Substitutions in a minibinder against a DinB family protein

The target was a DinB family protein from Micrococcales, possibly a single domain of it. Its site combined helices bearing histidines and acidic residues with loops rich in aromatic residues, glycine and proline.

Target sequence: MERTDAATLVYVSYGWRDFGTGHLDEVCDECGFDSRCAEFDVDLRTAIAALCHLAGDSRAGSRPEPGTWSADEYVAHCLDQVGEAISVIDNGRPEPKAVVSGLEDADHQVKSLLSRVAGTDSHRQIDVGGPFPASPAWMLAHLLHDLEHHVLDIRRGYAKLGLERVAGRTIER

Starting binder, 71 residues: GGLPPPFDNLIGAQHVPFMLMVLMETGDIDKALEEALEEVEEYIEDEEEREALKEFLREEAEKVKEQMARQ

The two are predicted to dock like this:
């Protein structure tokens, strides 16, 4: 059965796309994420390390503007997403989320998760109670995108804080 | 910047591929959007997350309509 070409030619700013591989791949025009290019065992740990570095910045507690999260808020969200992915992959359910107590713990638990996924069918269907089936590969791709996207969000937030400081402070120095 | 709030959890994130699946099956983006919005009411308990996801889906469906019209 042929898929309709209309669906394969359309894109959203963040979403899933059919590249003819038998499954949807997650892509994001804003941050450049593409799950076809992902190396989960390297990339997840790299993203967590980047979050660790960013979380150590003195600006981590500052929102760049009222409607935009601080680095600390993005990190808390990322820890929750790690916990959700672990729970879905291990237990077939998003709740209760695995408890992830910090970025060092996230690195440890992701490393262990990747080891448990290795050698298994990463495309097996997991019925998580939503409108679309998940899989270990889907969960890892979605998690990786979330972490990498929020690395970008934090960097942009820090840049905005720097620009606002220059505009407000340089005049008064 | 940043991802919309619907991507705070797994169930929220699944509604985009669901909408695209219905579009692929029917060729009808208005029908796909309608079905996705119905699923949001069923699966998303938090009112703020629910309304944010609905608005996101409506915006993305408009982008899809524009893309389809250019083809």
């Amino acid at each position: 059965m042929e898929r309709t070409d209309a669906a394969t030619l359309v894109y959203v700013s963040y979403g899933w796309r059919d590249f003819g591989t038998g499954h949807l791949d997650e892509v994001c025009d804003e941050c450049g994420f593409d799950s076809r290019c992902a190396e989960f065992d390297v990339d997840l740990r790299t993203a967590i390390a980047a979050l660790c570095h960013l979380a150590g910045d003195s600006r981590a507690g500052s929102r760049p503007e009222p409607g935009t999260w601080s680095a600390d808020e993005y990190v808390a969200h990322c820890l929750d997403q790690v916990g959700e992915a672990i729970s879905v992959i291990d237990n077939g359910r998003p709740e209760p989320k695995a408890v992830v107590s910090g970025l060092e713990d996230a690195d440890h638990q992701v490393k262990s998760l990747l080891s448990r996924v290795a050698g298994t069918d990463s495309h097996r269907q997991i019925d998580v109670g939503g409108p679309f089936p998940a899989s270990p590969a889907w969960m890892l791709a979605h998690l990786l995108h979330d972490l990498e996207h929020h690395v970008l969000d934090i960097r942009r937030g820090y840049a905005k804080l720097g620009l606002e400081r220059v505009a407000g402070r340089t005049i008064e120095r | 910047g940043g991802l919309p709030p619907p991507f705070d959890n797994l169930i929220g994130a699944q509604h985009v591929p669901f909408m695209l699946m219905v579009l692929m099956e029917t060729g009808d983006i208005d029908k796909a959007l309608e079905e996705a919005l119905e699923e949001v009411e069923e699966y998303i308990e938090d009112e703020e997350e629910r309304e944010a996801l609905k608005e996101f889906l409506r915006e993305e469906a408009e982008k899809v309509k524009e893309q389809m019209a250019r083809q």

The binder's N-terminal loop and first helix lay against target residues including Tyr14, His77, Trp138 and the Val128–Phe132 loop. Its second helix also reached that loop, while its third met target Leu9–Ser13. Nothing was measured: the structures were predictions, and every binding outcome was inferred from them. Each mutant was compared with its parent, the best design up to that point, and all substitutions were in the binder.

1. F7Y and F18I changed two binder phenylalanines: Phe7 in the N-terminal loop, against target Tyr14, and Phe18 in helix 1, against target Pro131. The pair was predicted to be deleterious and was dropped. The mutant could not be placed reliably on the target, so any cause, such as the loss of a ring against the proline, remained conjecture.

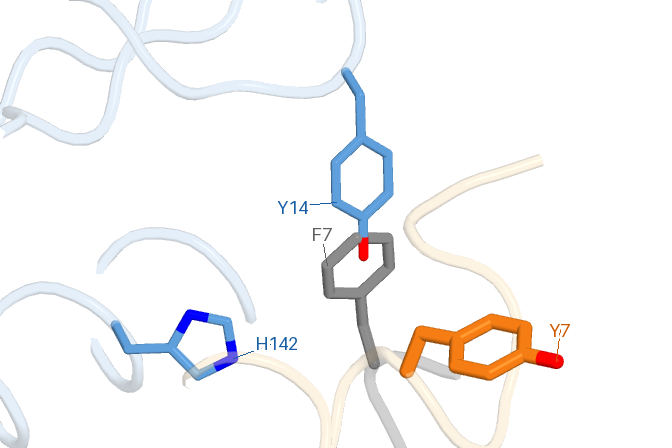
F7Y near target Tyr14 and His142, with the old side chain in gray, the new one in orange and target residues in blue. Dashes in these pictures mark polar contacts in a single prediction; the discussion ignores those that don't recur across predictions.

2. L10D and M68F replaced helix 1 Leu10, nestled among target Glu84, Val128, Trp138 and Met139, and helix 3 Met68, which grazed target Ala6. The prediction was deleterious, leaving the parent unchanged. No dependable pose emerged, but a carboxylate would plausibly suit a greasy pocket beside a glutamate poorly.

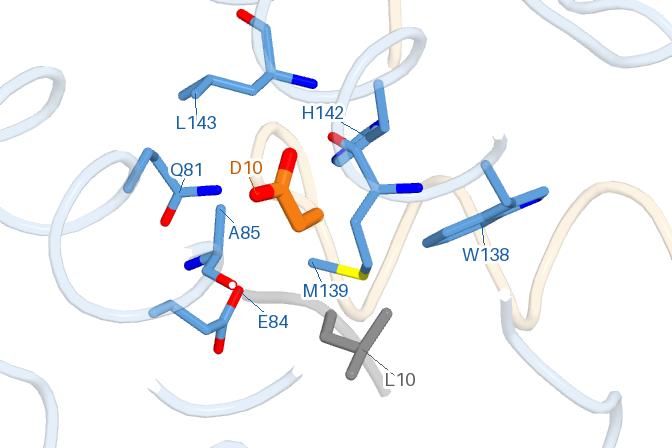
L10D laid onto the parent's pose, among target Glu84, Trp138, Met139 and His142.

3. F18Q and K63G removed the binder ring on target Pro131 and a helix 3 lysine that brushed target Ser13. Together they were predicted to be deleterious and were not kept. The binding geometry was uncertain; either lost aromatic packing or a helix loosened by glycine could have been responsible.

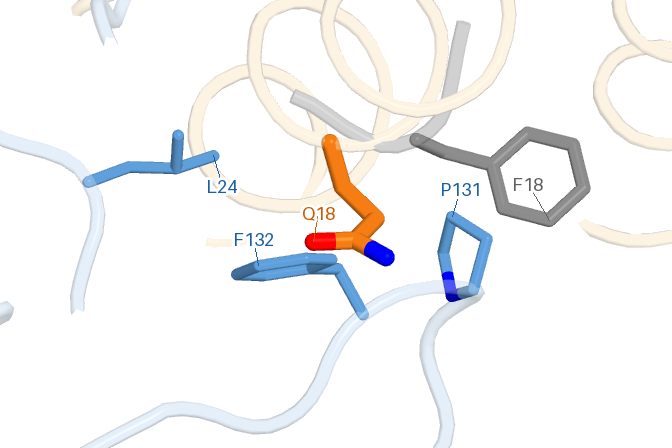
F18Q superimposed on the parent's pose, with target Leu24, Pro131 and Phe132.

4. N9S and H15F altered loop residue Asn9, lightly touching target Gln81 and Glu84, and helix 1 His15, resting on target Pro131. This mutant was predicted to be strongly beneficial and became the parent. Ser9 remained peripheral and Phe15 kept the proline contact, but the binder shifted, bringing its Pro5 onto target Trp69 and its Phe7 off target Tyr14. A less polar ring may have suited the proline, and serine may have capped helix 1, though their effects were not separated.

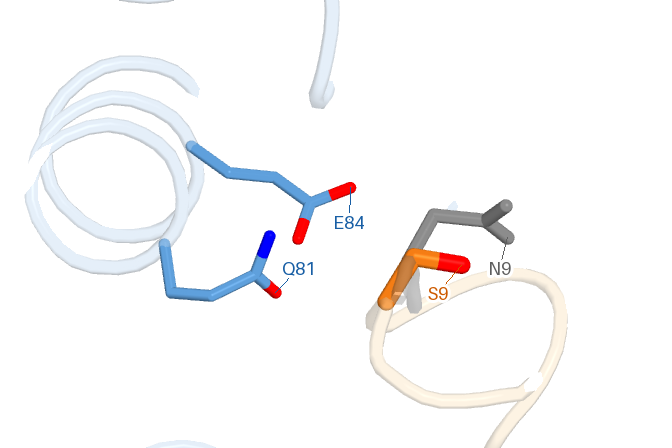
N9S beside target Gln81 and Glu84.

5. L3E and E39R changed loop residue Leu3, which lay on target Tyr14, and helix 2 Glu39, which lay on target Pro131. Predicted to be strongly deleterious, both were discarded. Neither new side chain held a contact, and binder Pro5 left target Trp69. The new charged groups probably favored solvent over these largely nonpolar surfaces.

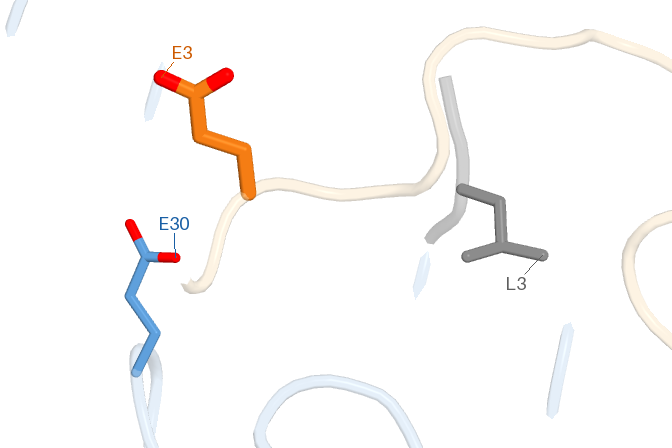
L3E near target Glu30, with the parent laid onto the mutant's pose.

6. P17H and M21Q both fell in helix 1, where Pro17 touched target Trp16, Phe132 and Trp138, and Met21 touched target Phe132 and Pro133. The substitutions were predicted to be beneficial and were carried forward. His17 kept all three aromatic partners, added target Leu24 and hydrogen-bonded to both tryptophans, while Gln21 moved onto that same leucine. Histidine's combination of packing and hydrogen bonding likely helped, as might removing a proline from the helix.

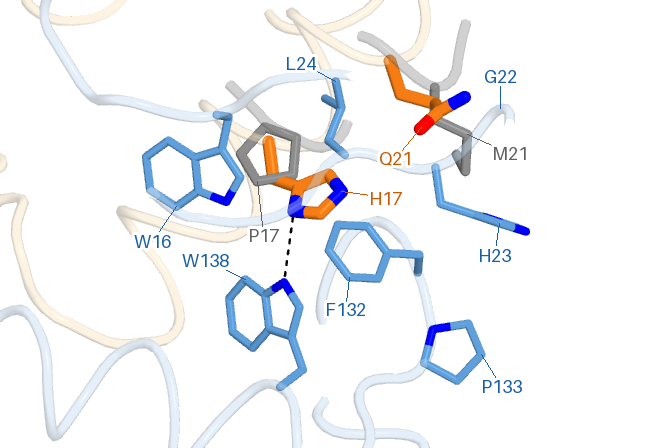
P17H and M21Q with target Trp16, Leu24, Phe132, Pro133 and Trp138.

7. D8E lengthened loop residue Asp8, which hydrogen-bonded to target His77 and His150 and, through the backbone, to target Gln81 and His142; E39M replaced the glutamate on target Pro131. The combination was predicted to be deleterious, so the parent stood. Met39 preserved the proline contact, but the pose shifted and Glu8 merely leaned on target His77. One extra methylene apparently put the hydrogen-bond network out of register.

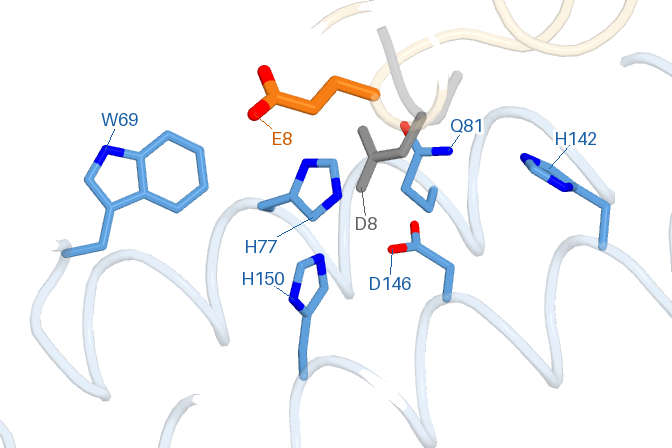
D8E among target His77, Gln81, His142, Asp146 and His150.

8. P5T and V16F replaced loop residue Pro5, set against target Trp69, His77 and His150, and helix 1 Val16, against target Trp16. A strongly deleterious effect was predicted, and neither was retained. Phe16 spread across target Tyr14–Trp16, but Thr5 made no lasting contact, the binder moved, and its Asp8 lost both backbone hydrogen bonds. Proline may have held the loop in shape, or the larger ring may have displaced it.

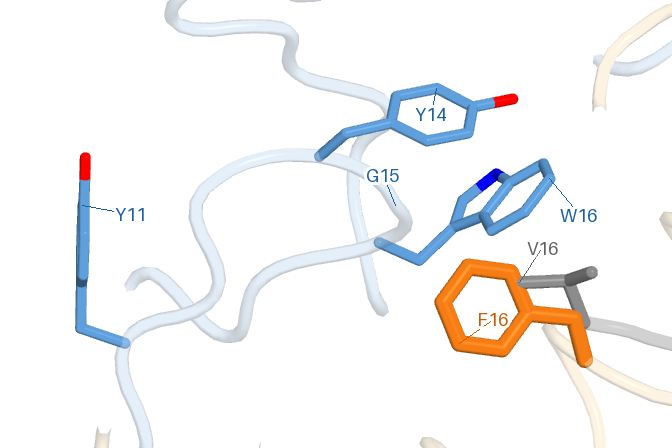
V16F with target Tyr11, Tyr14, Gly15 and Trp16.

9. Q21L and T26I changed two helix 1 residues: Gln21, on target Leu24, and Thr26, which had no consistent partner. They were predicted to be strongly deleterious and were dropped. Leu21 still touched the same leucine and Ile26 remained unengaged, so the local contacts did not explain the result. Farther away, binder Asp8 lost its backbone bond to target Gln81.

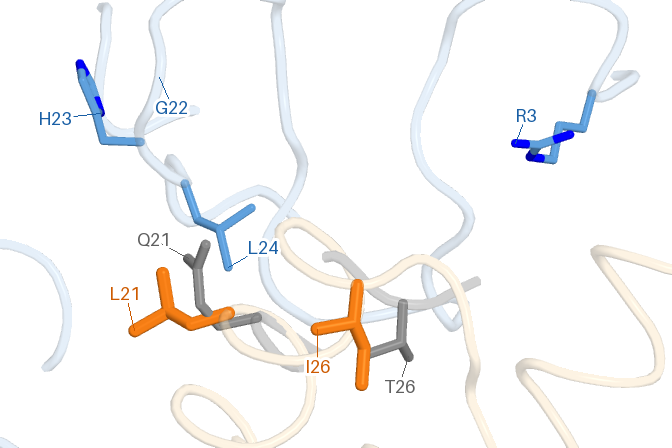
Q21L and T26I with target Arg3, Gly22, His23 and Leu24.

10. Q14L replaced helix 1 Gln14, which touched target Pro131, Phe132 and Trp138 and hydrogen-bonded to the Phe132 backbone; F15H restored the original histidine over target Pro131. This pair was predicted to be strongly deleterious, and the parent was kept. The hydrogen bond vanished, both residues left the proline, and the binder's N-terminal loop lost contacts as the pose changed. Gln14, Phe15 or both probably helped position the helix.

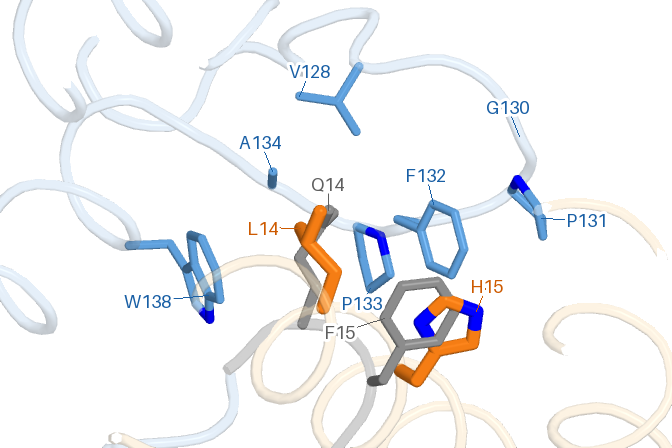
Q14L and F15H beside target Pro131, Phe132 and Trp138.

11. P5Q and E60H exchanged the loop proline on target Trp69, His77 and His150, and helix 3 Glu60, which lacked a stable contact in this parent. The mutant was set aside after a deleterious prediction. Gln5 was disengaged, and His60 only skimmed target Val12 and Tyr14. As with threonine, a polar side chain seemed unable to replace proline's compact packing.

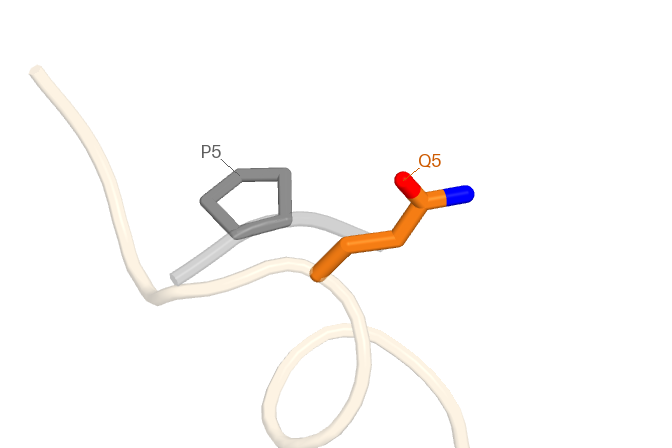
P5Q, with the parent laid onto the mutant's pose and no target residue near enough to draw.

12. G2H and I11Y changed loop residue Gly2, whose backbone bonded to target His149, and helix 1 Ile11, in marginal contact with target Glu84 and Val128. The pair was predicted to be beneficial, giving a new parent. His2 lay against target Tyr14 and His149, while Tyr11 reached target Pro94 and hydrogen-bonded to the Val128 backbone. Both larger side chains presumably engaged surface that had been underused.

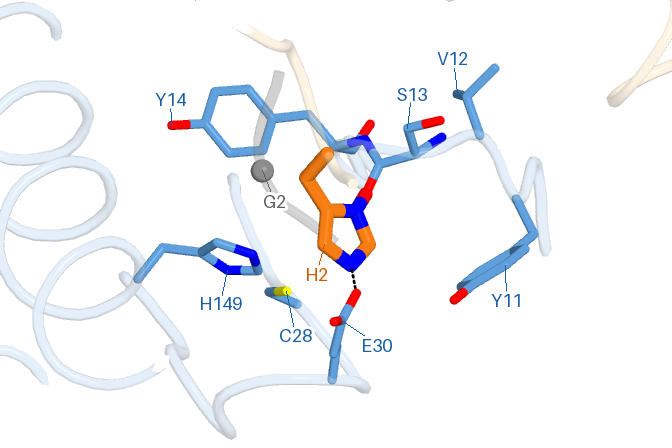
G2H near target Tyr14, Cys28, Glu30 and His149.

13. H2V and V64I replaced the loop histidine on target Tyr14 and His149, and helix 3 Val64, on target Val12. Their predicted effect was deleterious, and the parent remained. Ile64 kept its partner, but Val2 lost the tyrosine, and binder Asp8 lost its bond to target His150. A ring at position 2 may have steadied the whole loop.

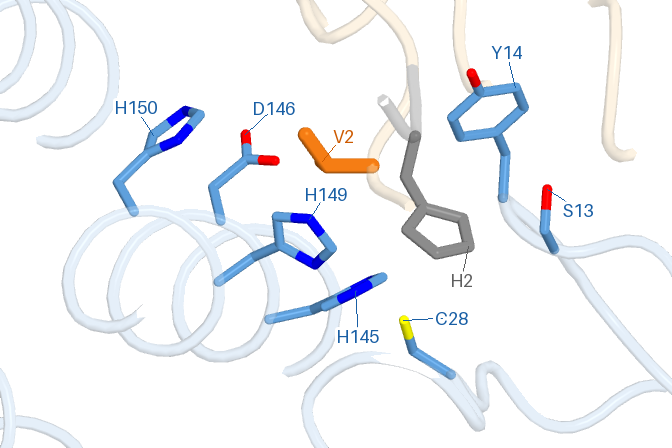
H2V with target Tyr14, His149 and His150.

14. Q14I and L20W altered helix 1 at Gln14, bonded to the target Phe132 backbone, and Leu20, against target Val10, Val12 and Trp16. The substitutions were predicted to be deleterious and went no further. Ile14 retained packing without the hydrogen bond, and Trp20 traded target Val10 for Gly15. As with leucine at position 14, nonpolar contact seemed a poor replacement for that bond, although tryptophan's bulk could also have mattered.

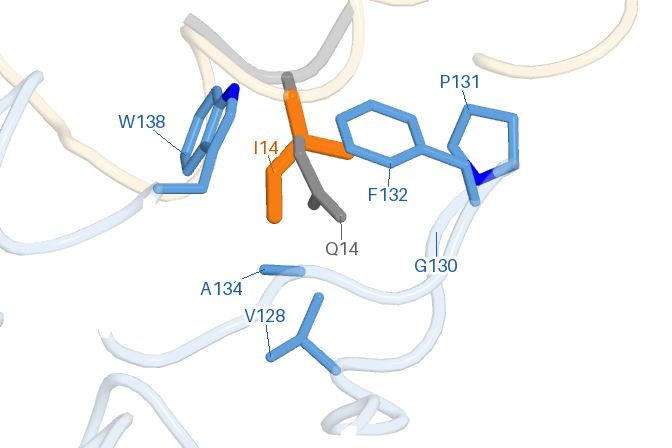
Q14I among target Val128, Pro131, Phe132 and Trp138.

15. Y11R and E39Y changed binder Tyr11, which touched target Pro94 and bonded to the Val128 backbone, and binder Glu39, on target Pro131. The mutant was predicted to be neutral and did not replace the parent. Arg11 kept the hydrogen bond but not the packing, and Tyr39 stayed on its proline. Those preserved contacts may have sufficed, or opposing effects may have cancelled.

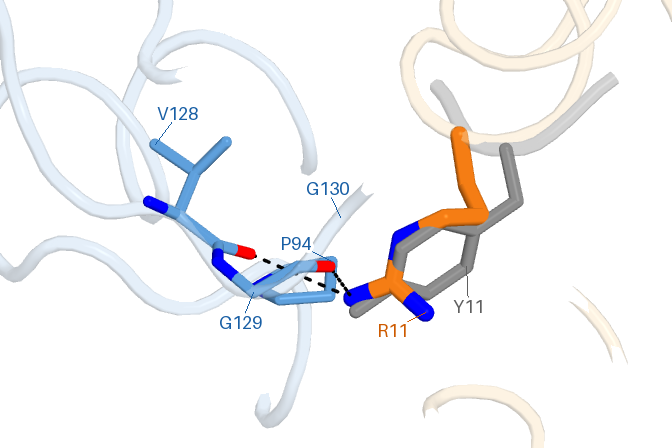
Y11R beside target Pro94, Val128, Gly129 and Gly130.

16. F18K and E39L replaced binder Phe18, on target Pro131 and Phe132, and binder Glu39, on the same proline. The outcome was predicted to be strongly deleterious, and both were rejected. Leu39 touched both target residues, but Lys18 held neither; the binder shifted, and its Tyr11 lost the bond to target Val128. Loss of the aromatic ring was the likelier cause, consistent with the isoleucine and glutamine mutants at position 18.

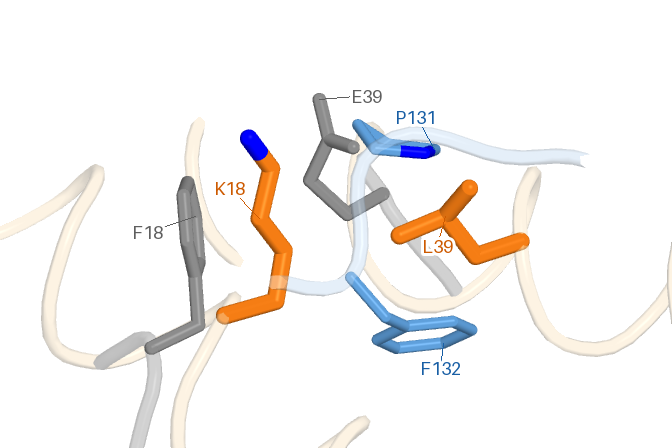
F18K and E39L with target Pro131 and Phe132.

The best design was mutant 12, which carried G2H, N9S, I11Y, H15F, P17H and M21Q. Together these were predicted to be strongly beneficial relative to the start, with a confidently modelled interface.

Final sequence: GHLPPPFDSLYGAQFVHFMLQVLMETGDIDKALEEALEEVEEYIEDEEEREALKEFLREEAEKVKEQMARQ

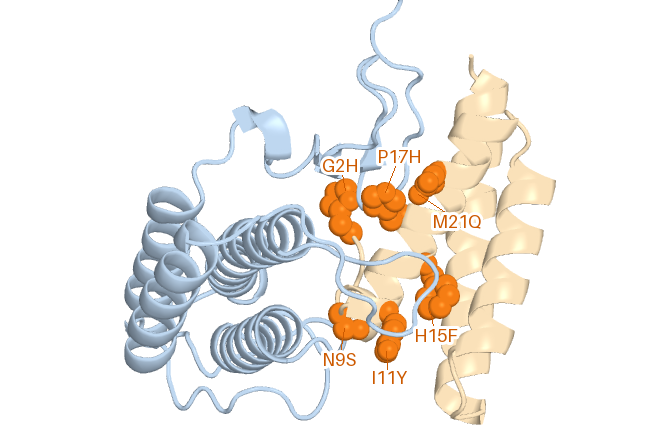
The final complex, with the target in pale blue, the binder in pale orange and the substituted side chains as orange spheres.

The predictions favored an interface carried by the binder's N-terminal loop and first helix, although paired substitutions left each individual preference an inference. In the loop, they favored histidine at position 2 against target Tyr14 and His149, a nonpolar residue at 3, proline at 5 against target Trp69, and a short aspartate at 8 bridging target His77 and His150. In the helix, they favored leucine in the pocket at 10, a long hydrogen-bond donor at 11, glutamine at 14 for the target Phe132 backbone, phenylalanines at 15 and 18 over target Pro131, and histidine at 17 between target Trp16 and Trp138, accompanied by glutamine at 21. They disfavored charge at binder positions 3, 10 and 18, replacement of Pro5, a longer acid at 8, and aliphatic side chains at 14. Mutants with bulky aromatics at 16 or 20 also fared worse despite making new contacts.